The target was a bacterial cold-shock protein: MSGRFLTNSRRTGCVSIEPRGSEREEDRTLKERGLVKWFNAAKGYGFIQRDTGEDVFVHFTAIEMSGYRSLDEGTEVEYMLYQGPKGLLARDVIPAAVAVGD

The starting nanobody, numbered sequentially along its chain, was: EVQLLESGGGLVQPGGSLRLSCAASGFTSDSIMDYWVRQAPGKGPEWVSTIIWIEDSIYYADSVKGRFTISRDNSKNTLYLQMNSLRAEDTAVYYCAKLPPGSSSGPFEYRGQGTLVTVSS

This is the structural model for those sequences.
Amino acid sequence: MSGRFLTNSRRTGCVSIEPRGSEREEDRTLKERGLVKWFNAAKGYGFIQRDTGEDVFVHFTAIEMSGYRSLDEGTEVEYMLYQGPKGLLARDVIPAAVAVGD
Amino acid sequence: EVQLLESGGGLVQPGGSLRLSCAASGFTSDSIMDYWVRQAPGKGPEWVSTIIWIEDSIYYADSVKGRFTISRDNSKNTLYLQMNSLRAEDTAVYYCAKLPPGSSSGPFEYRGQGTLVTVSS
């Protein structure tokens, strides 16, 4: 009972007119680390400060943790940076020190 | 001076619908986030739904997903909440709120005086 879901090879291998070129592995270059400037758990939002000084908005729904959808001030986090017309937004936010082991 | 005015509340039967409006005045129209909260009698505030102006991201509390729709009309500087399939537990005063650009220095928001929604059989 084999699934016909050769998804990766079929979609990546045979398509493609990729007008986007070959910007692969950019997922790793898009992730950043920053420090939580503040987060209001009751209202569900806060800001992360980039090393360059800009503030990045974070909504609790962007926090990728089971059980905890809040951040402590001063915590280092890893996140995907998105740039919009009115400012910067964080997605896929996780504490950078989570389960690092040593 | 920034003012927010909620309207559209009222008495409705379970299963009914209401559309809430939040008109903003005195604004330059810059805000990071617009959202709705509600407060039932004797309870604390509960977040309902959010639009983030930085990018067009829309979020809902689990208790209202599939029933409520948040939207806005930039030309009228008005935020809406369409509420369908209303239940008794949706009874509350509904407030809109707008988070200005300077809020990154600490939590700060503009909030209206609320509109009462009563869902009663």
């Amino acid at each position: 009972m084999s699934g016909r879901f050769l998804t990766n090879s079929r979609r990546t291998g045979c398509v493609s007119i990729e007008p986007r070129g070959s910007e692969r592995e950019e997922d790793r270059t898009l992730k950043e680390r920053g420090l939580v400037k503040w987060f209001n758990a009751a209202k569900g939002y806060g800001f992360i400060q980039r090393d360059t000084g800009e503030d990045v908005f974070v909504h609790f729904t962007a926090i990728e943790m089971s059980g905890y959808r809040s951040l402590d001030e001063g915590t280092e986090v890893e996140y995907m940076l998105y740039q919009g017309p009115k400012g910067l937004l964080a997605r896929d936010v996780i504490p950078a020190a989570v389960a690092v082991g040593d | 001076e920034v003012q927010l005015l909620e309207s559209g509340g009222g008495l409705v039967q379970p299963g009914g619908s209401l559309r809430l409006s939040c008109a903003a005045s005195g604004f330059t129209s810059d805000s990071i986030m617009d959202y709705w909260v509600r407060q039932a009698p004797g309870k604390g505030p509960e977040w309902v739904s959010t639009i983030i102006w930085i990018e067009d991201s829309i979020y809902y509390a689990d208790s209202v997903k599939g029933r409520f729709t948040i939207s806005r009309d930039n030309s009228k500087n008005t935020l809406y909440l369409q509420m369908n399939s209303l239940r008794a537990e949706d009874t509350a005063v509904y407030y809109c709120a707008k988070l200005p650009p300077g809020s990154s220095s600490g939590p700060f928001e503009y909030r209206g005086q609320g509109t009462l929604v009563t869902v009663s059989s």

All structures and binding outcomes described here were computed predictions, not measurements.

## Candidate 1

The first substitution was W53L, in the binder's CDR2. The starting design, the initial reference, had no reliable pose from which to read contacts. With W53L, recognition of the target was predicted to improve. L53 rested against target K86, suggesting that a smaller hydrophobic side chain fitted there more easily. This candidate became the reference.

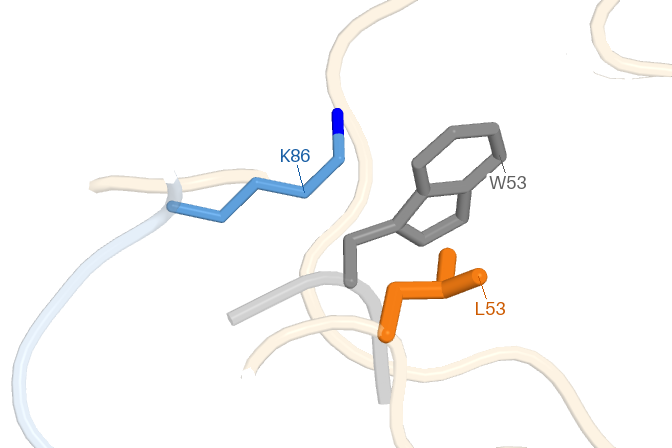
W53L near target K86, with the old side chain gray, the new one orange and the target residue blue. These views use one predicted model apiece and draw its polar contacts as dashes; the text follows the consensus of the predictions, so the two can differ.

## Candidate 2

P107I replaced a CDR3 proline that lay against target W38. Where this substitution was made, predicted affinity slipped, and the reference stayed. The binder could no longer be placed reliably; proline's rigid ring may have helped shape the loop.

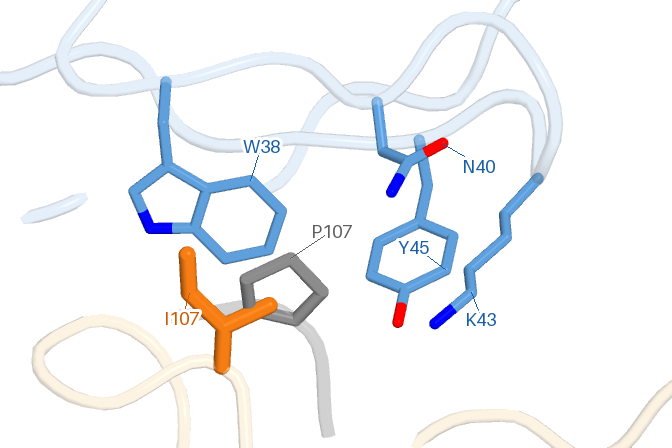
P107I with target W38, N40, K43 and Y45.

## Candidate 3

D34E in CDR1 came with F108P in CDR3. D34 had no consistent target contact, and F108 grazed target Y45. When both went into the binder, predicted affinity rose sharply, making this the reference. Neither new residue touched the target steadily, and binder S104 lost a backbone hydrogen bond to target K37, so contacts did not explain the gain. Either substitution might have acted through loop shape.

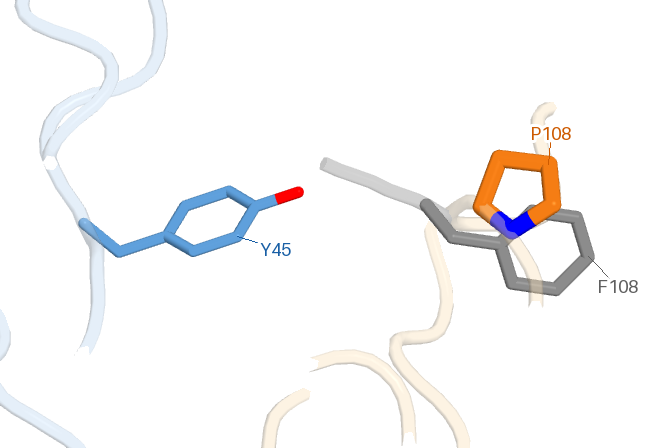
F108P with target Y45.

## Candidate 4

Y35W altered a CDR1 residue brushing target K43 and Y45, while L99I altered a CDR3 residue nestled against target Y45 and F57. According to the model, the pair likely diminished binding greatly, and it was dropped. No dependable pose emerged. Tryptophan's bulk or isoleucine's branching near the backbone could have disturbed the fit.

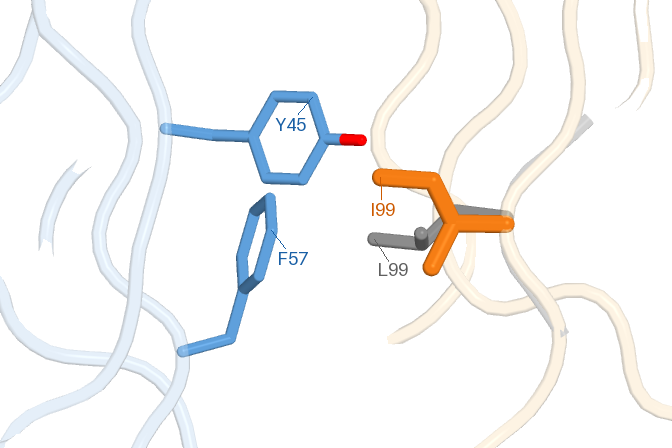
L99I laid onto the reference pose, with target Y45 and F57.

## Candidate 5

I32P and I52W replaced two isoleucines: I32 in CDR1 touched target F47 and F57, and I52 in CDR2 touched target F57 and H59. Recognition was expected to deteriorate badly, so neither was kept. The binding position became uncertain. Proline might have distorted CDR1, or tryptophan might have crowded the target's aromatic rings.

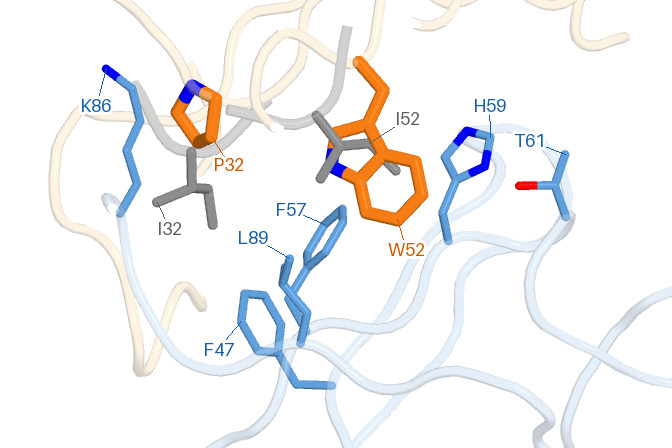
I32P and I52W with target residues including F47, F57 and H59.

## Candidate 6

E55L accompanied L99F. In CDR2, E55 lay against target Y82 and L89 and formed a salt bridge with R91; binder L99 met target Y45 and F57. With these substitutions, modelled affinity dropped steeply, and the reference stood. No clear pose remained. Leucine could not pair with arginine's charge, although the larger ring at 99 may also have mattered.

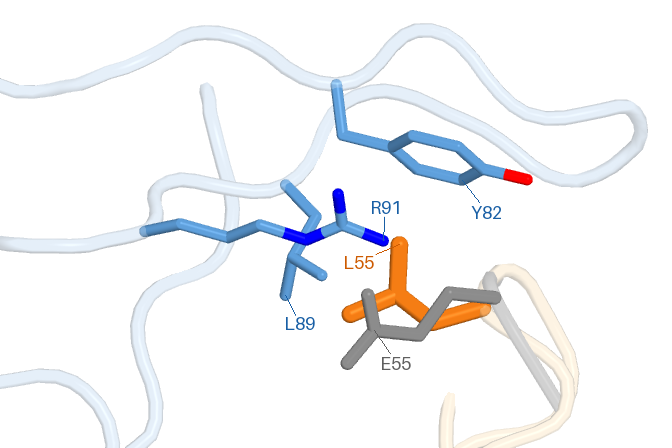
E55L laid onto the reference pose, with target Y82, L89 and R91.

## Candidate 7

T50L changed a CDR2 residue resting on target H59, and S105Q lengthened a CDR3 residue skimming target K37. When they entered the binder, predicted affinity fell heavily, and both were discarded. The complex was poorly defined, perhaps because one or both sites lacked room for a larger side chain.

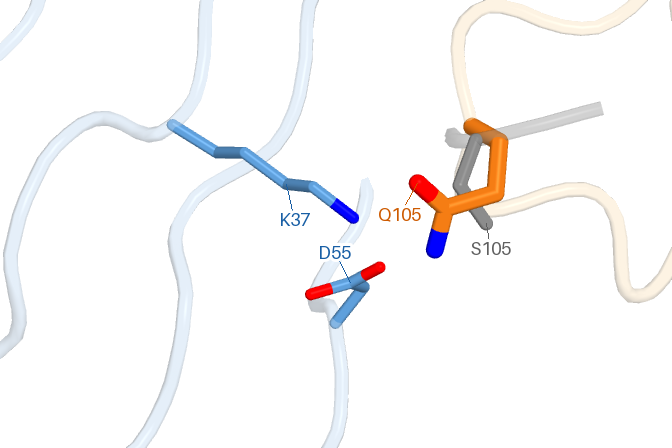
S105Q with target K37 and D55.

## Candidate 8

S104G and E109D both shortened CDR3 side chains. S104 contacted target F47 and D55, hydrogen-bonding to the latter and, through backbone, to W38. Binder E109 formed a salt bridge with target K43 and a hydrogen bond with Y45. The model suggested much weaker binding, so the reference remained.

D109 preserved its predecessor's contacts, whereas G104 kept only the backbone bond. Binder L99 gained target F47, but binder I54 and E55 lost target L88 and Y82, respectively. Losing the serine seemed the likelier cause, though it was not tested alone.

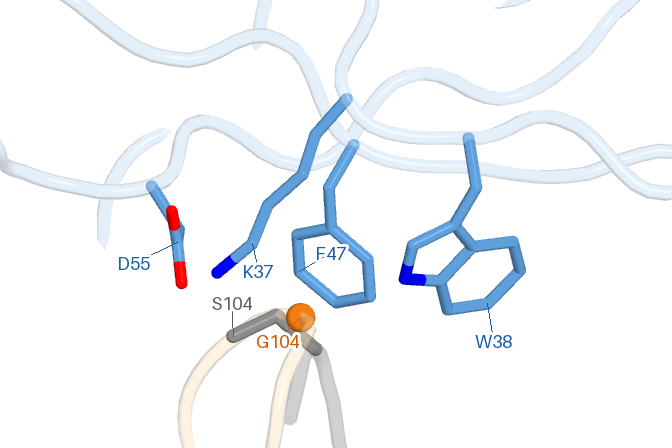
S104G with target K37, W38, F47 and D55.

## Candidate 9

L99V alone shortened the leucine that touched target Y45 and F57. Recognition was predicted to deteriorate severely, and leucine was retained. V99 reached Y45 but not F57, while binder I54 and E55 both lost target Y82. Leucine's reach probably let it span both rings, helping to seat the rest of the binder.

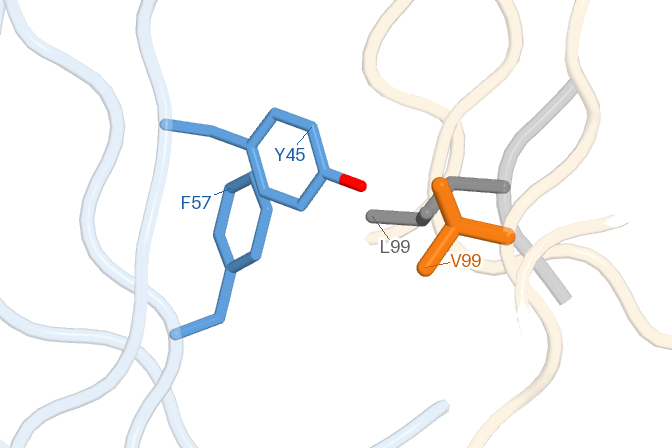
L99V with target Y45 and F57.

## Candidate 10

L99Y replaced the same leucine beside target Y45 and F57, while S105G removed a side chain at the edge of target K37. Where both were made, computed affinity fell far below the reference, which stayed. No trustworthy pose was found. Tyrosine may have been too bulky, or glycine may have loosened CDR3.

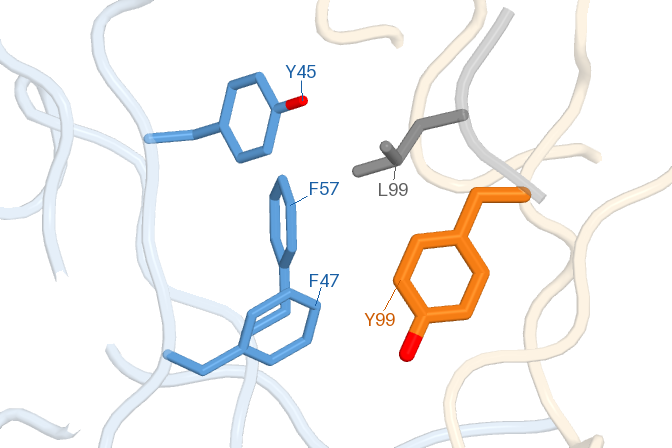
L99Y with target Y45, F47 and F57.

## Candidate 11

T50Y and L53Y put two tyrosines into CDR2, where T50 contacted target H59 and L53 now only grazed target K86. With them in the binder, predicted affinity fell sharply, and neither was carried forward.

Y50 lay against target H59 and F60 and hydrogen-bonded to the K43 backbone, while binder Y53 pressed on target K86. Binder S31, Y59 and S104 also gained contacts. However, binder I32 lost target F47, and binder I54 lost target Y82 and L88. The large rings may have made new contacts at the expense of more valuable packing.

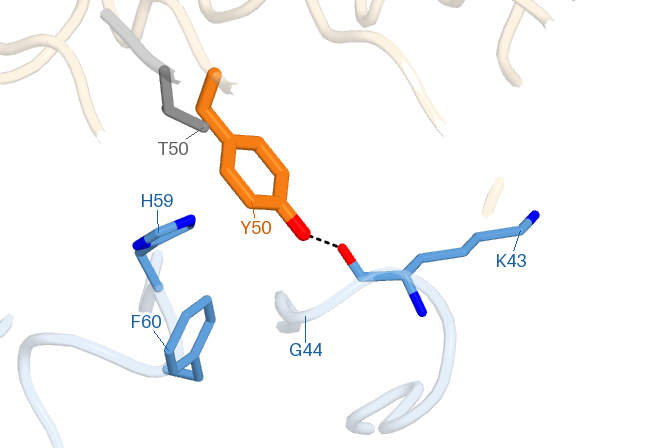
T50Y with target K43, G44, H59 and F60.

## Candidate 12

L99I was paired with S105G, changing the leucine on target Y45 and F57 and the serine near target K37. By the model's account, binding likely diminished greatly, and the pair was set aside. The binder had no settled placement. Since isoleucine matched leucine in size, its shape or glycine's flexibility offered the more plausible explanation.

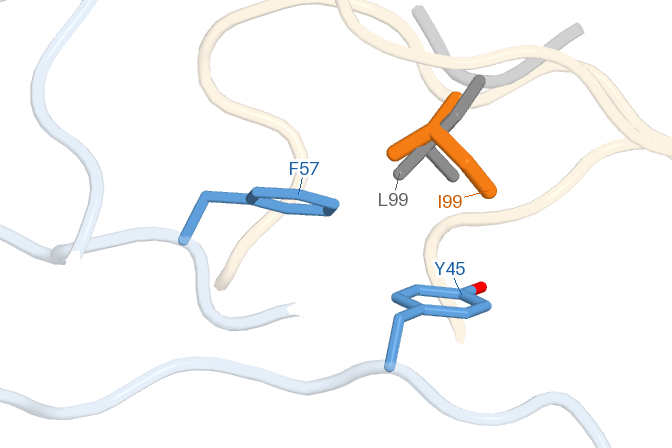
L99I with target Y45 and F57.

## Candidate 13

Y35W enlarged the residue lightly touching target K43 and Y45, and I52V trimmed the one against target F57 and H59. Recognition was expected to worsen greatly, leaving the reference unchanged. Without a reliable pose, crowding at 35 could not be distinguished from lost packing at 52.

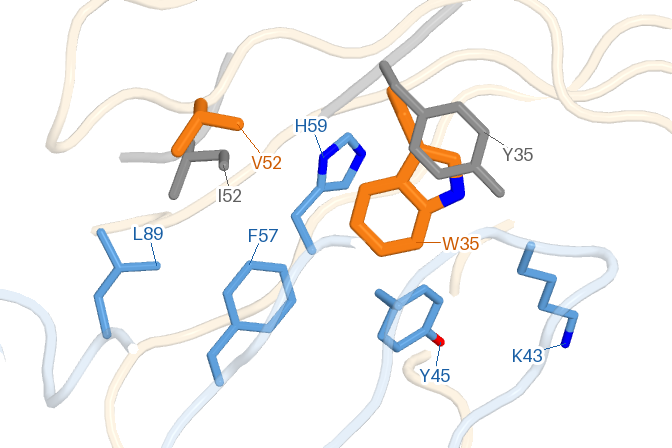
Y35W and I52V with target K43, Y45, F57, H59 and L89.

## Candidate 14

Y59N replaced a CDR2 tyrosine resting on target T61, alongside L99I at the contact with target Y45 and F57. With both made, predicted affinity plunged, and neither was kept. New contacts could not be assigned. L99I had now fared poorly with three different partners, casting suspicion on it without isolating its effect.

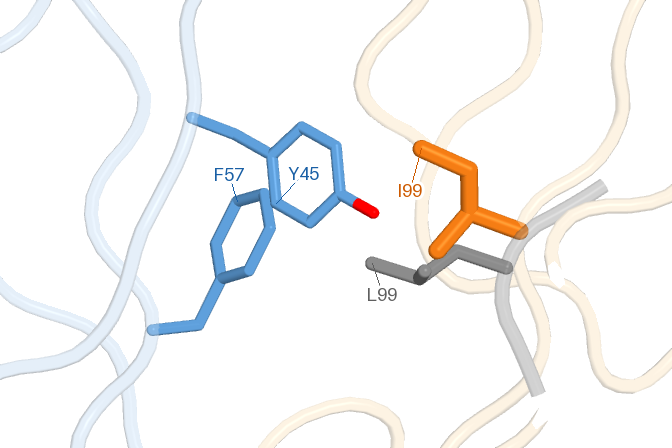
L99I beside target Y45 and F57.

## Candidate 15

S31R changed a CDR1 serine that just reached target K86, and L99F changed the leucine against target Y45 and F57. When they were introduced, modelled affinity fell steeply, so the reference held. No convincing pose resulted. Arginine might have repelled the lysine, or phenylalanine might have overfilled the leucine's site.

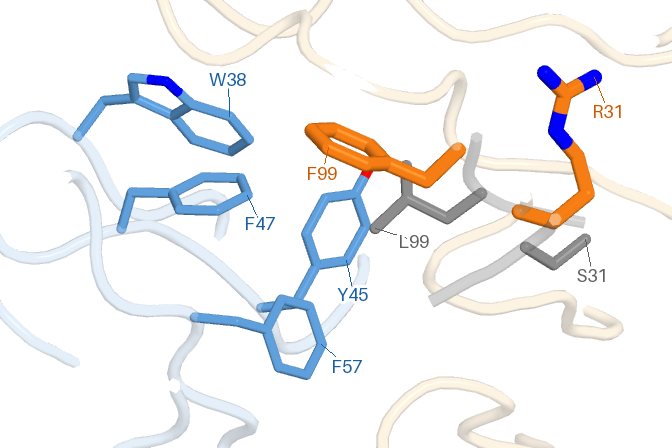
S31R and L99F with target W38, Y45, F47 and F57.

## Candidate 16

Y59W enlarged the residue on target T61, while S103F enlarged a CDR3 serine brushing target W38 and F47. The model indicated that binding likely weakened greatly, and both were dropped. W59 kept its contact, F103 packed against both rings, and binder S104 regained its backbone bond to target K37. Yet binder I54 lost target Y82 and L88, and binder E55 also lost Y82. Added bulk may have shifted CDR2 away from that patch.

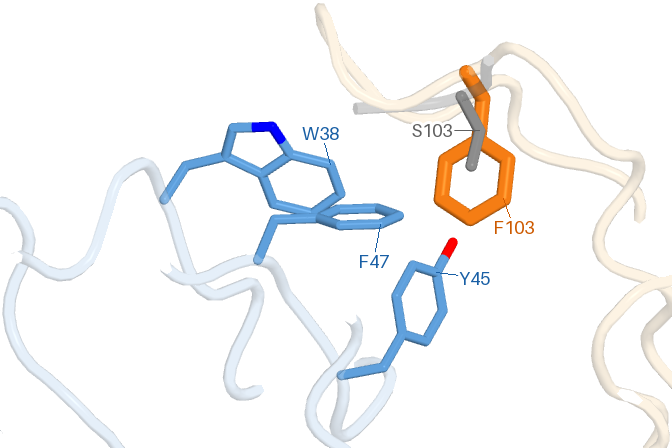
S103F with target W38, Y45 and F47.

## Candidate 17

E55D shortened the acid contacting target Y82, L89 and R91, and S103G trimmed the serine near target W38 and F47. Recognition was predicted to improve, and this candidate became the reference.

Binder D55 kept the packing and the salt bridge, while G103 grazed target F47 and the target's own D55. Binder W47 gained target T61, and binder I52 gained target L89. Binder S104 added a hydrogen bond to target K37 but lost packing against target D55. Either smaller residue may have let the binder settle more closely.

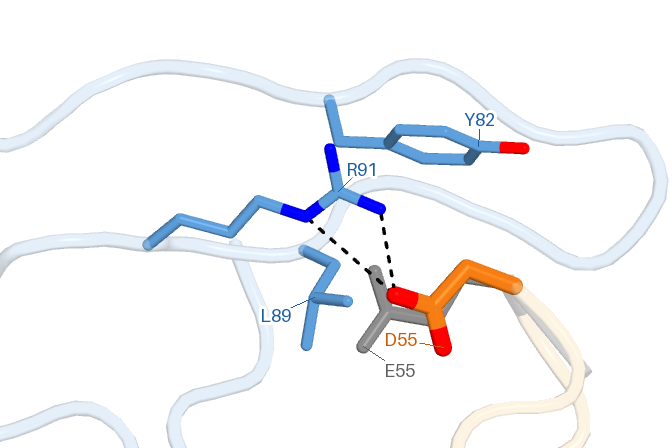
E55D with target Y82, L89 and R91.

## What the predictions favored

The best design, predicted to bind far better than the start, carried D34E, W53L, E55D, S103G and F108P: EVQLLESGGGLVQPGGSLRLSCAASGFTSDSIMEYWVRQAPGKGPEWVSTIILIDDSIYYADSVKGRFTISRDNSKNTLYLQMNSLRAEDTAVYYCAKLPPGGSSGPPEYRGQGTLVTVSS

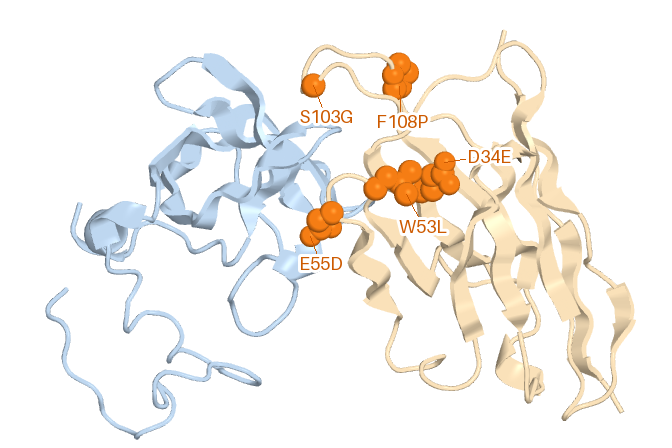
The final complex, with the target pale blue, the binder pale orange and side chains differing from the start as orange spheres.

The predictions favored medium-sized hydrophobic side chains over the target's exposed aromatic strands. Binder I32, M33, I52 and L99 together covered target Y45, F47, F57 and H59, while binder I54 extended the packing to target Y82 and K86 through L89. Leucine at 99 had the strongest support, since every candidate replacing it fared far worse, although only valine was tested alone. Binder W47, T50 and Y59 covered the target's H59 to T61 stretch.

Polar contacts complemented this packing: acids at binder positions 55 and 109 paired with target R91 and K43, and serine at 104 hydrogen-bonded with target K37, W38 and D55. The predictions also favored leucine over tryptophan at binder position 53, and proline over isoleucine at 107.

They argued against reshaping L99, removing those polar contacts or introducing larger aromatic rings, though the last two lessons rested on paired substitutions. Extra contacts brought no predicted benefit when the packing around binder I54 was lost.